# Designing a minibinder for a bacterial Aha1-like protein

The target is a bacterial Activator of Hsp90 ATPase homologue 1/2-like C-terminal domain-containing protein, possibly just one domain of it.

Target sequence: MSKSLIVNNNIRIDAPVARVWEVLTKPEYIRQWDSLPEDFGDYEIHPATVIEWPGYSKMQVVEFELNKTLKYSLFVPAWKDEEITNVGYTYNLSVDENGYTWLGIEIGDFAILTEGDKYYEESITFGETASQKIKQLSEAGYRNT

Starting binder, 63 residues: MSVLEKVEESMEKFKGPSAIIVLVVIKEIVEKNPSPEEVEEAEKILDKLEKAYKIQQEAQKKQ

Here is the predicted structure of the unmutated complex.
């Protein structure tokens, strides 16, 4: 039986799904809940986007469905195994039967890594912190004035 | 401050998928008797992360 080391967060966000998508894809918002290299620029995330920290990690967009799914695969040179292509980040959006927007964040699966437990444990903090910040940004920017 | 101590401080303040993974990778390298080249490369990327963190803080203040 294979183990699984996937961080999962699922939260309700009181904003339209398109607003949450903006927070996930516009660098002006991403910088508030994640880190972007200073030279990344202001282009919105798109299907060909790569976020790179040279020598240490490269996040490649591998799934992009407007208002539904944003998925990155991680390439980490230190992992030294070119077959590790299914570790990454998945952001899923949905609207429930009552009209509420839900954000699901999945990080992993770290189980295929020798030291996967370390990545899993540290990523728990990201899931909690990032989900709360994405919620705050989405809800604050949606308020009617 | 040693490079390991810098990594550990950064892990307490940086949030996000890019930063956390990079920091864990650096920590694994520098915990295992790193070469001078490995220390230098780690310090370069930590400087880049610090710059990104400053931008993050400024962006958050403008909200």
């Amino acid at each position: 039986m294979s183990k699984s080391l996937i961080v999962n967060n699922n939260i309700r966000i009181d904003a339209p799904v398109a607003r949450v998508w903006e927070v996930l894809t516009k660098p002006e918002y991403i910088r508030q809940w994640d880190s972007l290299p200073e030279d990344f620029g202001d282009y919105e995330i798109h299907p060909a986007t790569v976020i790179e920290w040279p020598g240490y990690s490269k996040m490649q967009v591998v799934e992009f469905e407007l208002n539904k799914t944003l998925k990155y695969s991680l390439f980490v040179p230190a992992w030294k195994d070119e077959e590790i292509t299914n570790v990454g980040y998945t952001y899923n959006l949905s609207v429930d039967e009552n009209g509420y927007t839900w954000l699901g964040i999945e990080i992993g699966d770290f189980a295929i890594l020798t030291e996967g437990d370390k990545y899993y444990e540290e990523s728990i903090t990201f899931g909690e912190t990032a989900s709360q910040k994405i919620k705050q940004l989405s809800e604050a920017g949606y308020r009617n004035t | 401050m040693s490079v390991l101590e810098k990594v550990e401080e950064s892990m307490e303040k940086f949030k996000g998928p890019s930063a956390i993974i990079v920091l864990v990778v650096i920590k694994e390298i520098v915990e295992k008797n790193p070469s001078p080249e490995e220390v230098e490369e780690a310090e370069k990327i930590l400087d880049k992360l610090e710059k990104a963190y400053k931008i993050q803080q400024e962006a958050q203040k403008k909200q």

The target's site combines aromatic and nonpolar residues (W53, Y56, L74, F110, Y119) with an acidic loop spanning D34 to D39. The binder meets it mainly with helices 2 and 3.

All structures and binding effects here are computed by a model, not measured. Each variant is made from, and compared with, the best design so far, called the reference.

## The polar end of helix 2

Q: If we introduce E28N/Q60E, should we expect the binder to improve?

A: No, expect no meaningful change, so the reference stays. On helix 2, N28 replaces a like-charge encounter with target E115 by hydrogen bonds to E115 and K118, keeping one to Y119. On helix 3, E60 trades contact with target Q32 for a salt bridge to K133. The exchanges may be minor or may cancel.

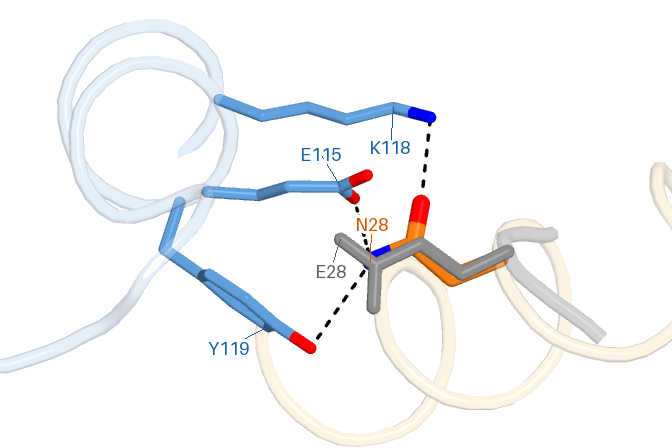
E28N beside target E115, K118 and Y119, with the old side chain gray, the new one orange and target residues blue. Only one of the repeated predictions is pictured each time, with dashes for its possible hydrogen bonds; the description keeps to bonds found in a majority of the models.

Q: So if I introduce E31L, does predicted binding go down?

A: No, it holds steady, and E31 is retained. This glutamate only grazes target K118, and leucine finds no lasting partner, suggesting a peripheral position.

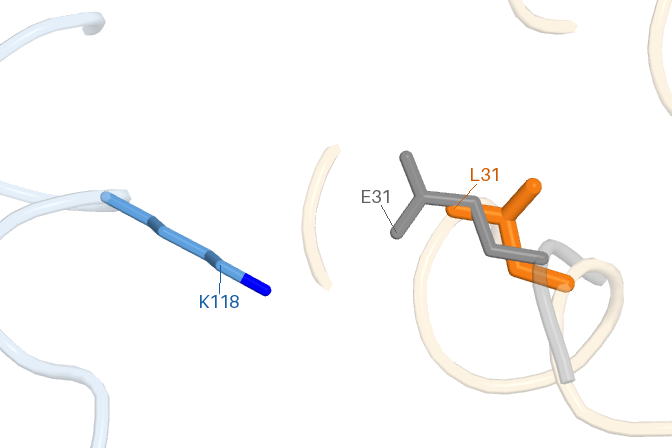
E31L near target K118.

## The aromatic core

Q: Is modelled binding impaired by I45M?

A: Not at all; it's enhanced, and this variant becomes the reference. On helix 3, M45 keeps isoleucine's contacts with target W53 and Y56 and also reaches P54. The longer, flexible side chain probably follows this surface more closely.

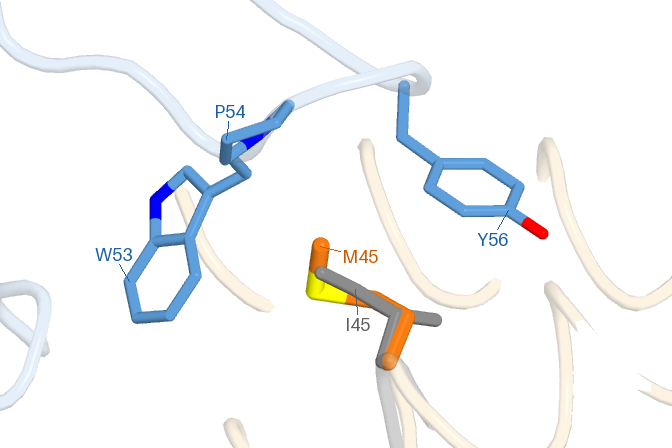
I45M with target W53, P54 and Y56.

Q: Should we expect an improvement from I21L/A42L?

A: No, expect a decline; neither mutation is kept. On helix 2, L21 still meets target L74 and Y119 but exchanges F110 for W79. On helix 3, L42 loses alanine's backbone hydrogen bond to target Y56. Altered branching at 21 or added bulk at 42 could spoil the fit.

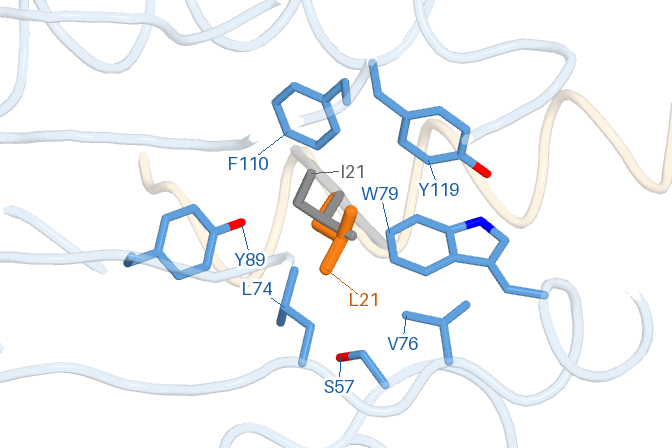
I21L among target residues including L74, W79, F110 and Y119.

## Around the acidic loop

Q: If I introduce I55E/Q56T, does predicted binding drop?

A: No, it stays level, and the reference stands. On helix 3, E55 swaps packing against target E38 for a salt bridge to R31. The shorter T56 keeps glutamine's hydrogen bond to the target backbone at R31 but loses the one at D34. Gains and losses may balance.

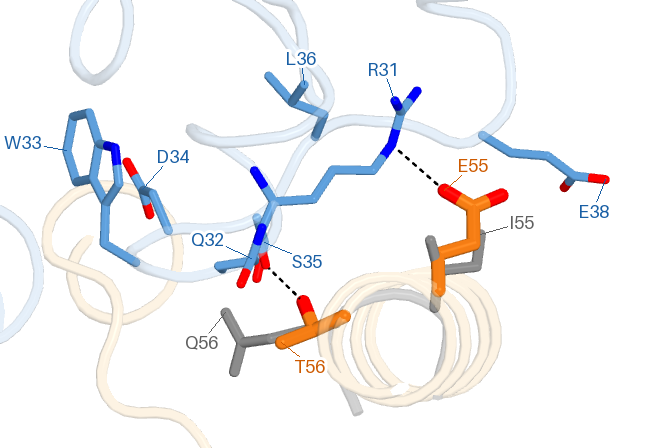
I55E/Q56T with target residues including R31, Q32, D34 and E38.

Q: Is computed binding impaired by G16Y/I26L?

A: Yes, impaired, so both are dropped. G16, in the loop before helix 2, only brushes the target, whereas tyrosine rests against target W33 and D34. L26 keeps isoleucine's contact with target Y56, but binder A42 loses its hydrogen bond there. Either mutation could be responsible.

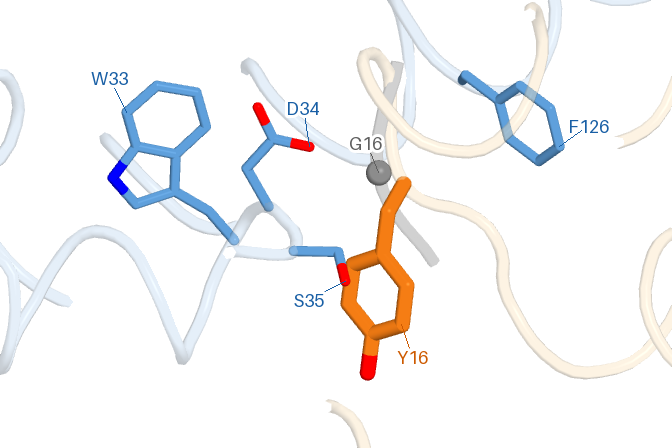
G16Y beside target W33, D34, S35 and F126.

Q: If we introduce K51P, should we expect a better binder?

A: No, expect a worse one; K51 stays. Proline removes lysine's salt bridge to target E38, and binder Q56 loses its hold on target R31. Lacking a backbone NH, proline may also distort helix 3.

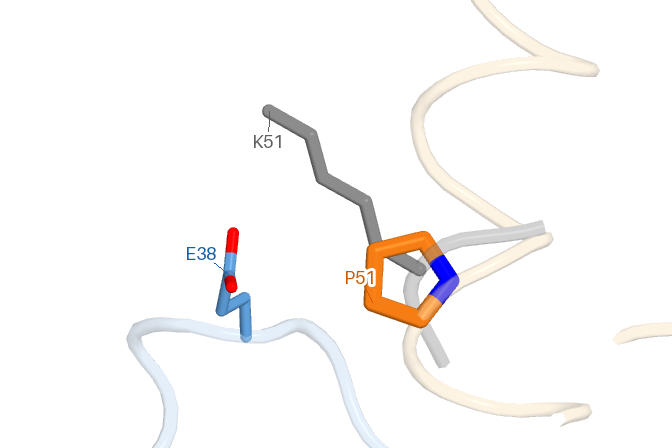
K51P near target E38.

Q: So does predicted binding go down with G16H?

A: Yes, it drops, and G16 remains. Histidine turns glycine's faint contacts into packing against target D34 and a hydrogen bond to S35, which does not explain the decline. Both ring-bearing replacements appear in poorer variants, so this loop may need glycine's small size or flexibility.

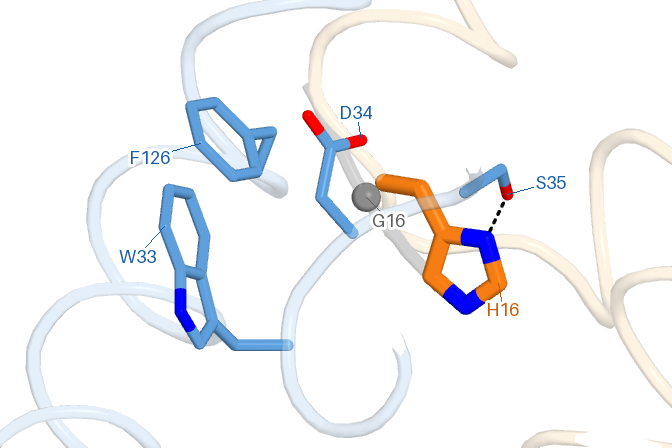
G16H beside target W33, D34, S35 and F126.

Q: Is modelled binding impaired by I26K/K48R?

A: Not at all; it's enhanced, giving a new reference. K26 gives up isoleucine's contact with target Y56. On helix 3, K48 only skims target W53, while R48 forms salt bridges to E38 and D39. Arginine's broad, positive tip plausibly suits this acidic pair, but the binder also shifts position, and neither mutation is tested alone.

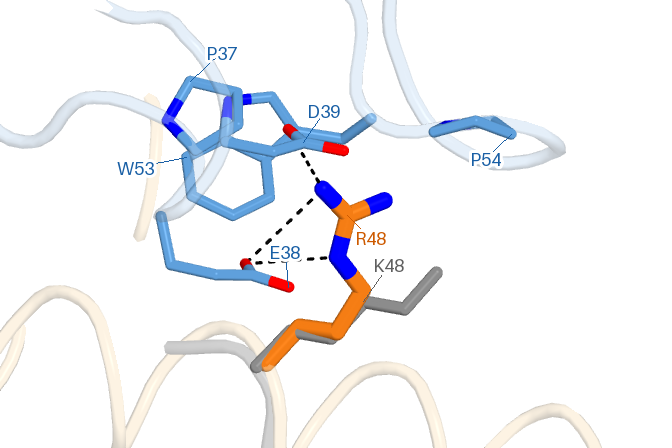
K48R with target residues including E38, D39 and W53.

## Where the helices meet the aromatic rings

Q: If we introduce A19M/E28S, should we expect the binder to improve?

A: No, expect a steep decline; both are discarded. On helix 2, A19 lies against target E122, whereas M19 meets W53. E28 grazes target Y56, whereas S28 hydrogen-bonds to E115. The binder moves again, and its I20 loses target W79, F110 and Y119. Methionine's bulk may drive this, though the two effects cannot be separated.

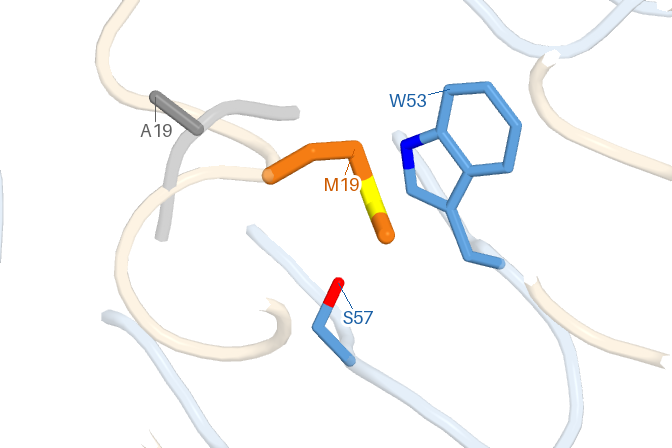
A19M near target W53 and S57, with the old binder superimposed on the new pose.

Q: If I introduce K26I/E41N, does predicted binding go down?

A: No, it goes up, and this becomes the reference. Restored I26 regains the contact with target Y56 that lysine lacks. On helix 3, N41 hydrogen-bonds through its backbone to Y56, which E41 hardly reaches. The binder resettles, with its S18 bonding to target D34. Better engagement of Y56 by the pair may explain the gain.

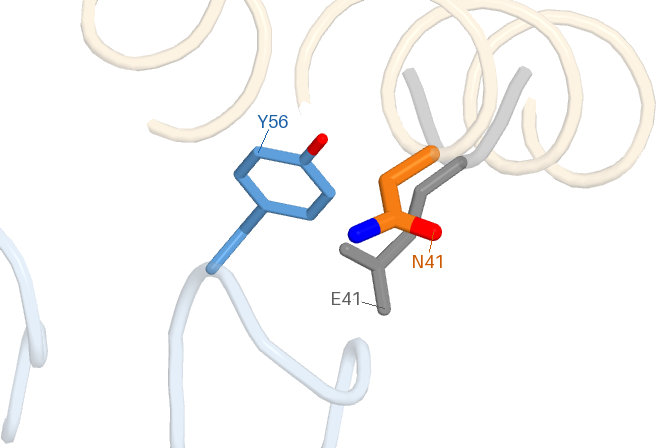
E41N beside target Y56.

Q: Is computed binding impaired by A42E/M45I?

A: Yes, severely, so the reference is unchanged. E42 packs against and hydrogen-bonds to target Y56, but alanine's backbone bond is gone. I45 loses target P54. Undoing the earlier methionine gain probably contributes, and a larger, charged residue may fit poorly at 42.

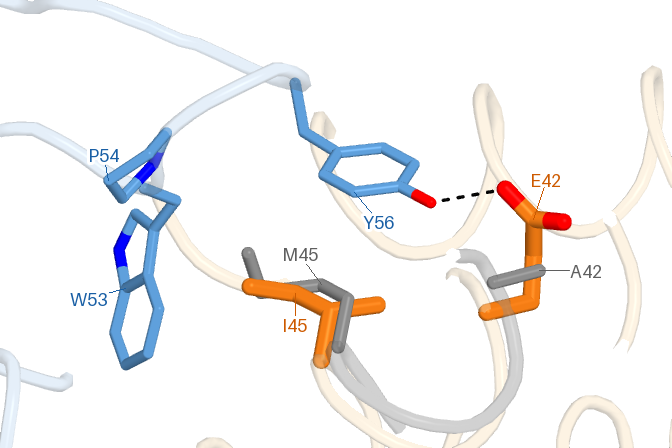
A42E/M45I with target W53, P54 and Y56.

Q: Should we expect V24Y to improve the binder?

A: No, expect a large decline; V24 stays. On helix 2, tyrosine keeps valine's contacts with target Y119 and E122 and adds K118. However, binder M11 loses target E122, and binder S18 loses packing against target Y89 and F126. The large ring probably disturbs the surrounding fit.

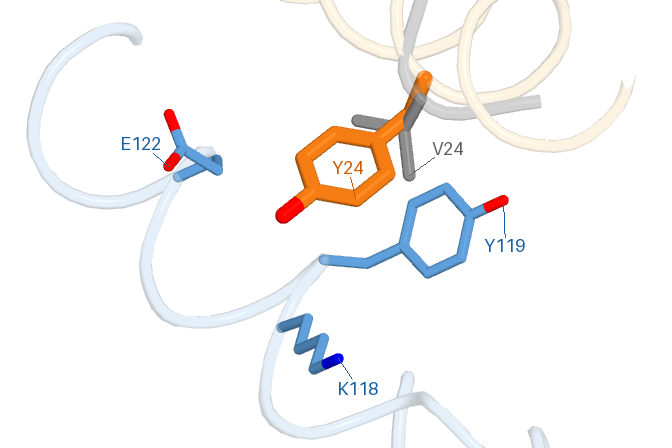
V24Y with target K118, Y119 and E122.

## The two ends of helix 2

Q: So if I introduce P17N, does predicted binding fall?

A: No, it rises, and N17 joins the reference. In the loop before helix 2, proline simply rests against target S35, while asparagine hydrogen-bonds to both its side chain and backbone. Binder K15 also gains a backbone hydrogen bond with target F126. A polar side chain and freer backbone likely suit this spot.

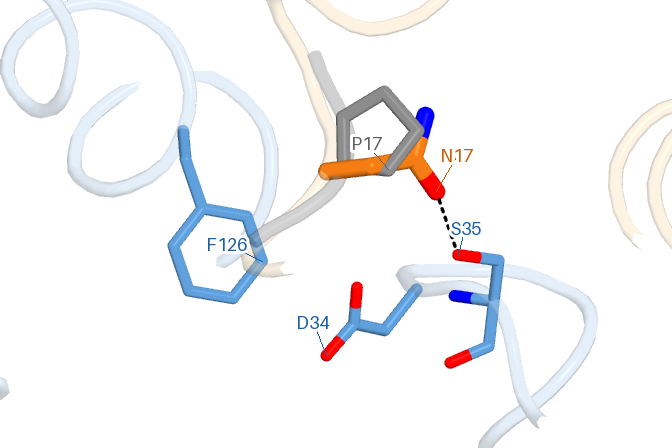
P17N beside target D34, S35 and F126.

Q: Is modelled binding impaired by E28T?

A: No, it's preserved, and the reference keeps E28. Threonine removes the negative charge near target E115 but also loses the hydrogen bond to Y119, perhaps an even trade.

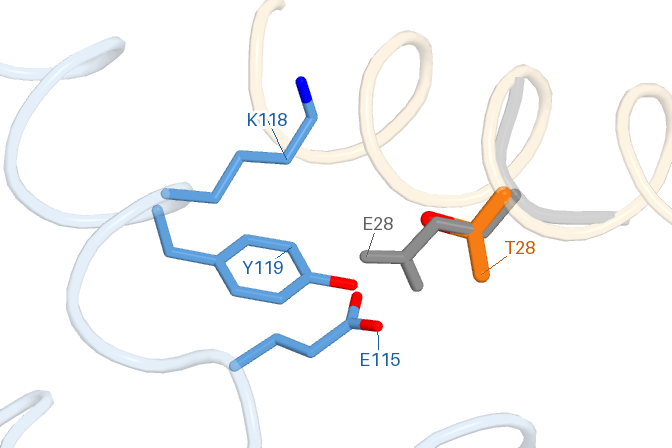
E28T near target E115, K118 and Y119.

Q: If we introduce N17S, should we expect an improvement?

A: No, expect no meaningful change; N17 stays. Serine keeps a hydrogen bond to target S35 and replaces the bond to its backbone with one to D34. Either small polar residue appears to serve.

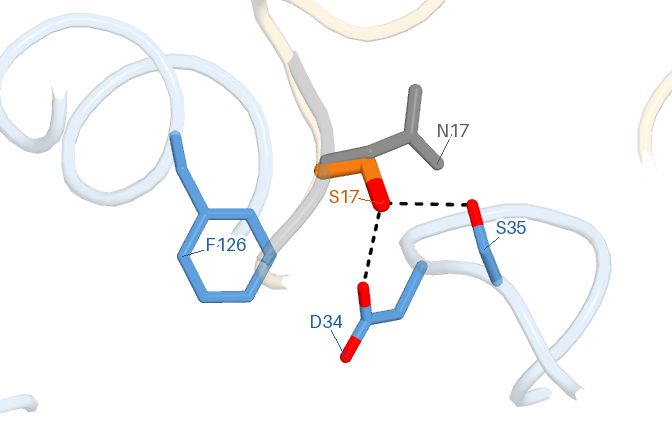
N17S beside target D34, S35 and F126.

## The whole interface

The best design carries P17N/E41N/I45M/K48R. It is predicted to bind far better than the start, with a confidently modelled interface.

Final sequence: MSVLEKVEESMEKFKGNSAIIVLVVIKEIVEKNPSPEEVENAEKMLDRLEKAYKIQQEAQKKQ

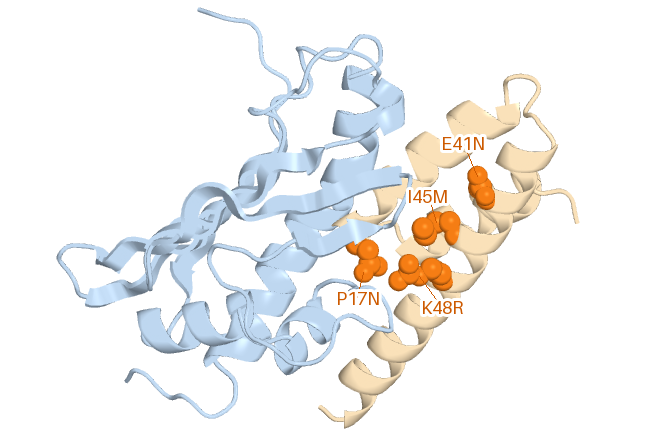
The final complex, with the target pale blue, the binder pale orange and side chains that differ from the start as orange spheres.

The predictions favor a nonpolar face on helix 2: binder I21 against target L74, F110 and Y119, a compact V24 beside Y119, and V22 and I26 against Y56. On helix 3, they favor a flexible methionine at 45, spanning target W53, P54 and Y56.

Along the target's acidic loop, they favor a small hydrogen-bonding residue at binder position 17, next to S18, which bonds to target D34. The best design also presents positive side chains, R48 and K51, toward this loop. Binder positions 28 and 31 tolerate the single mutations tried, without gain.

They argue against bulky rings at binder positions 16 and 24 and proline at 51. Enlarging A42 also looks risky, although it is only tested alongside other mutations. An added contact is not enough: the existing fit has to accommodate it.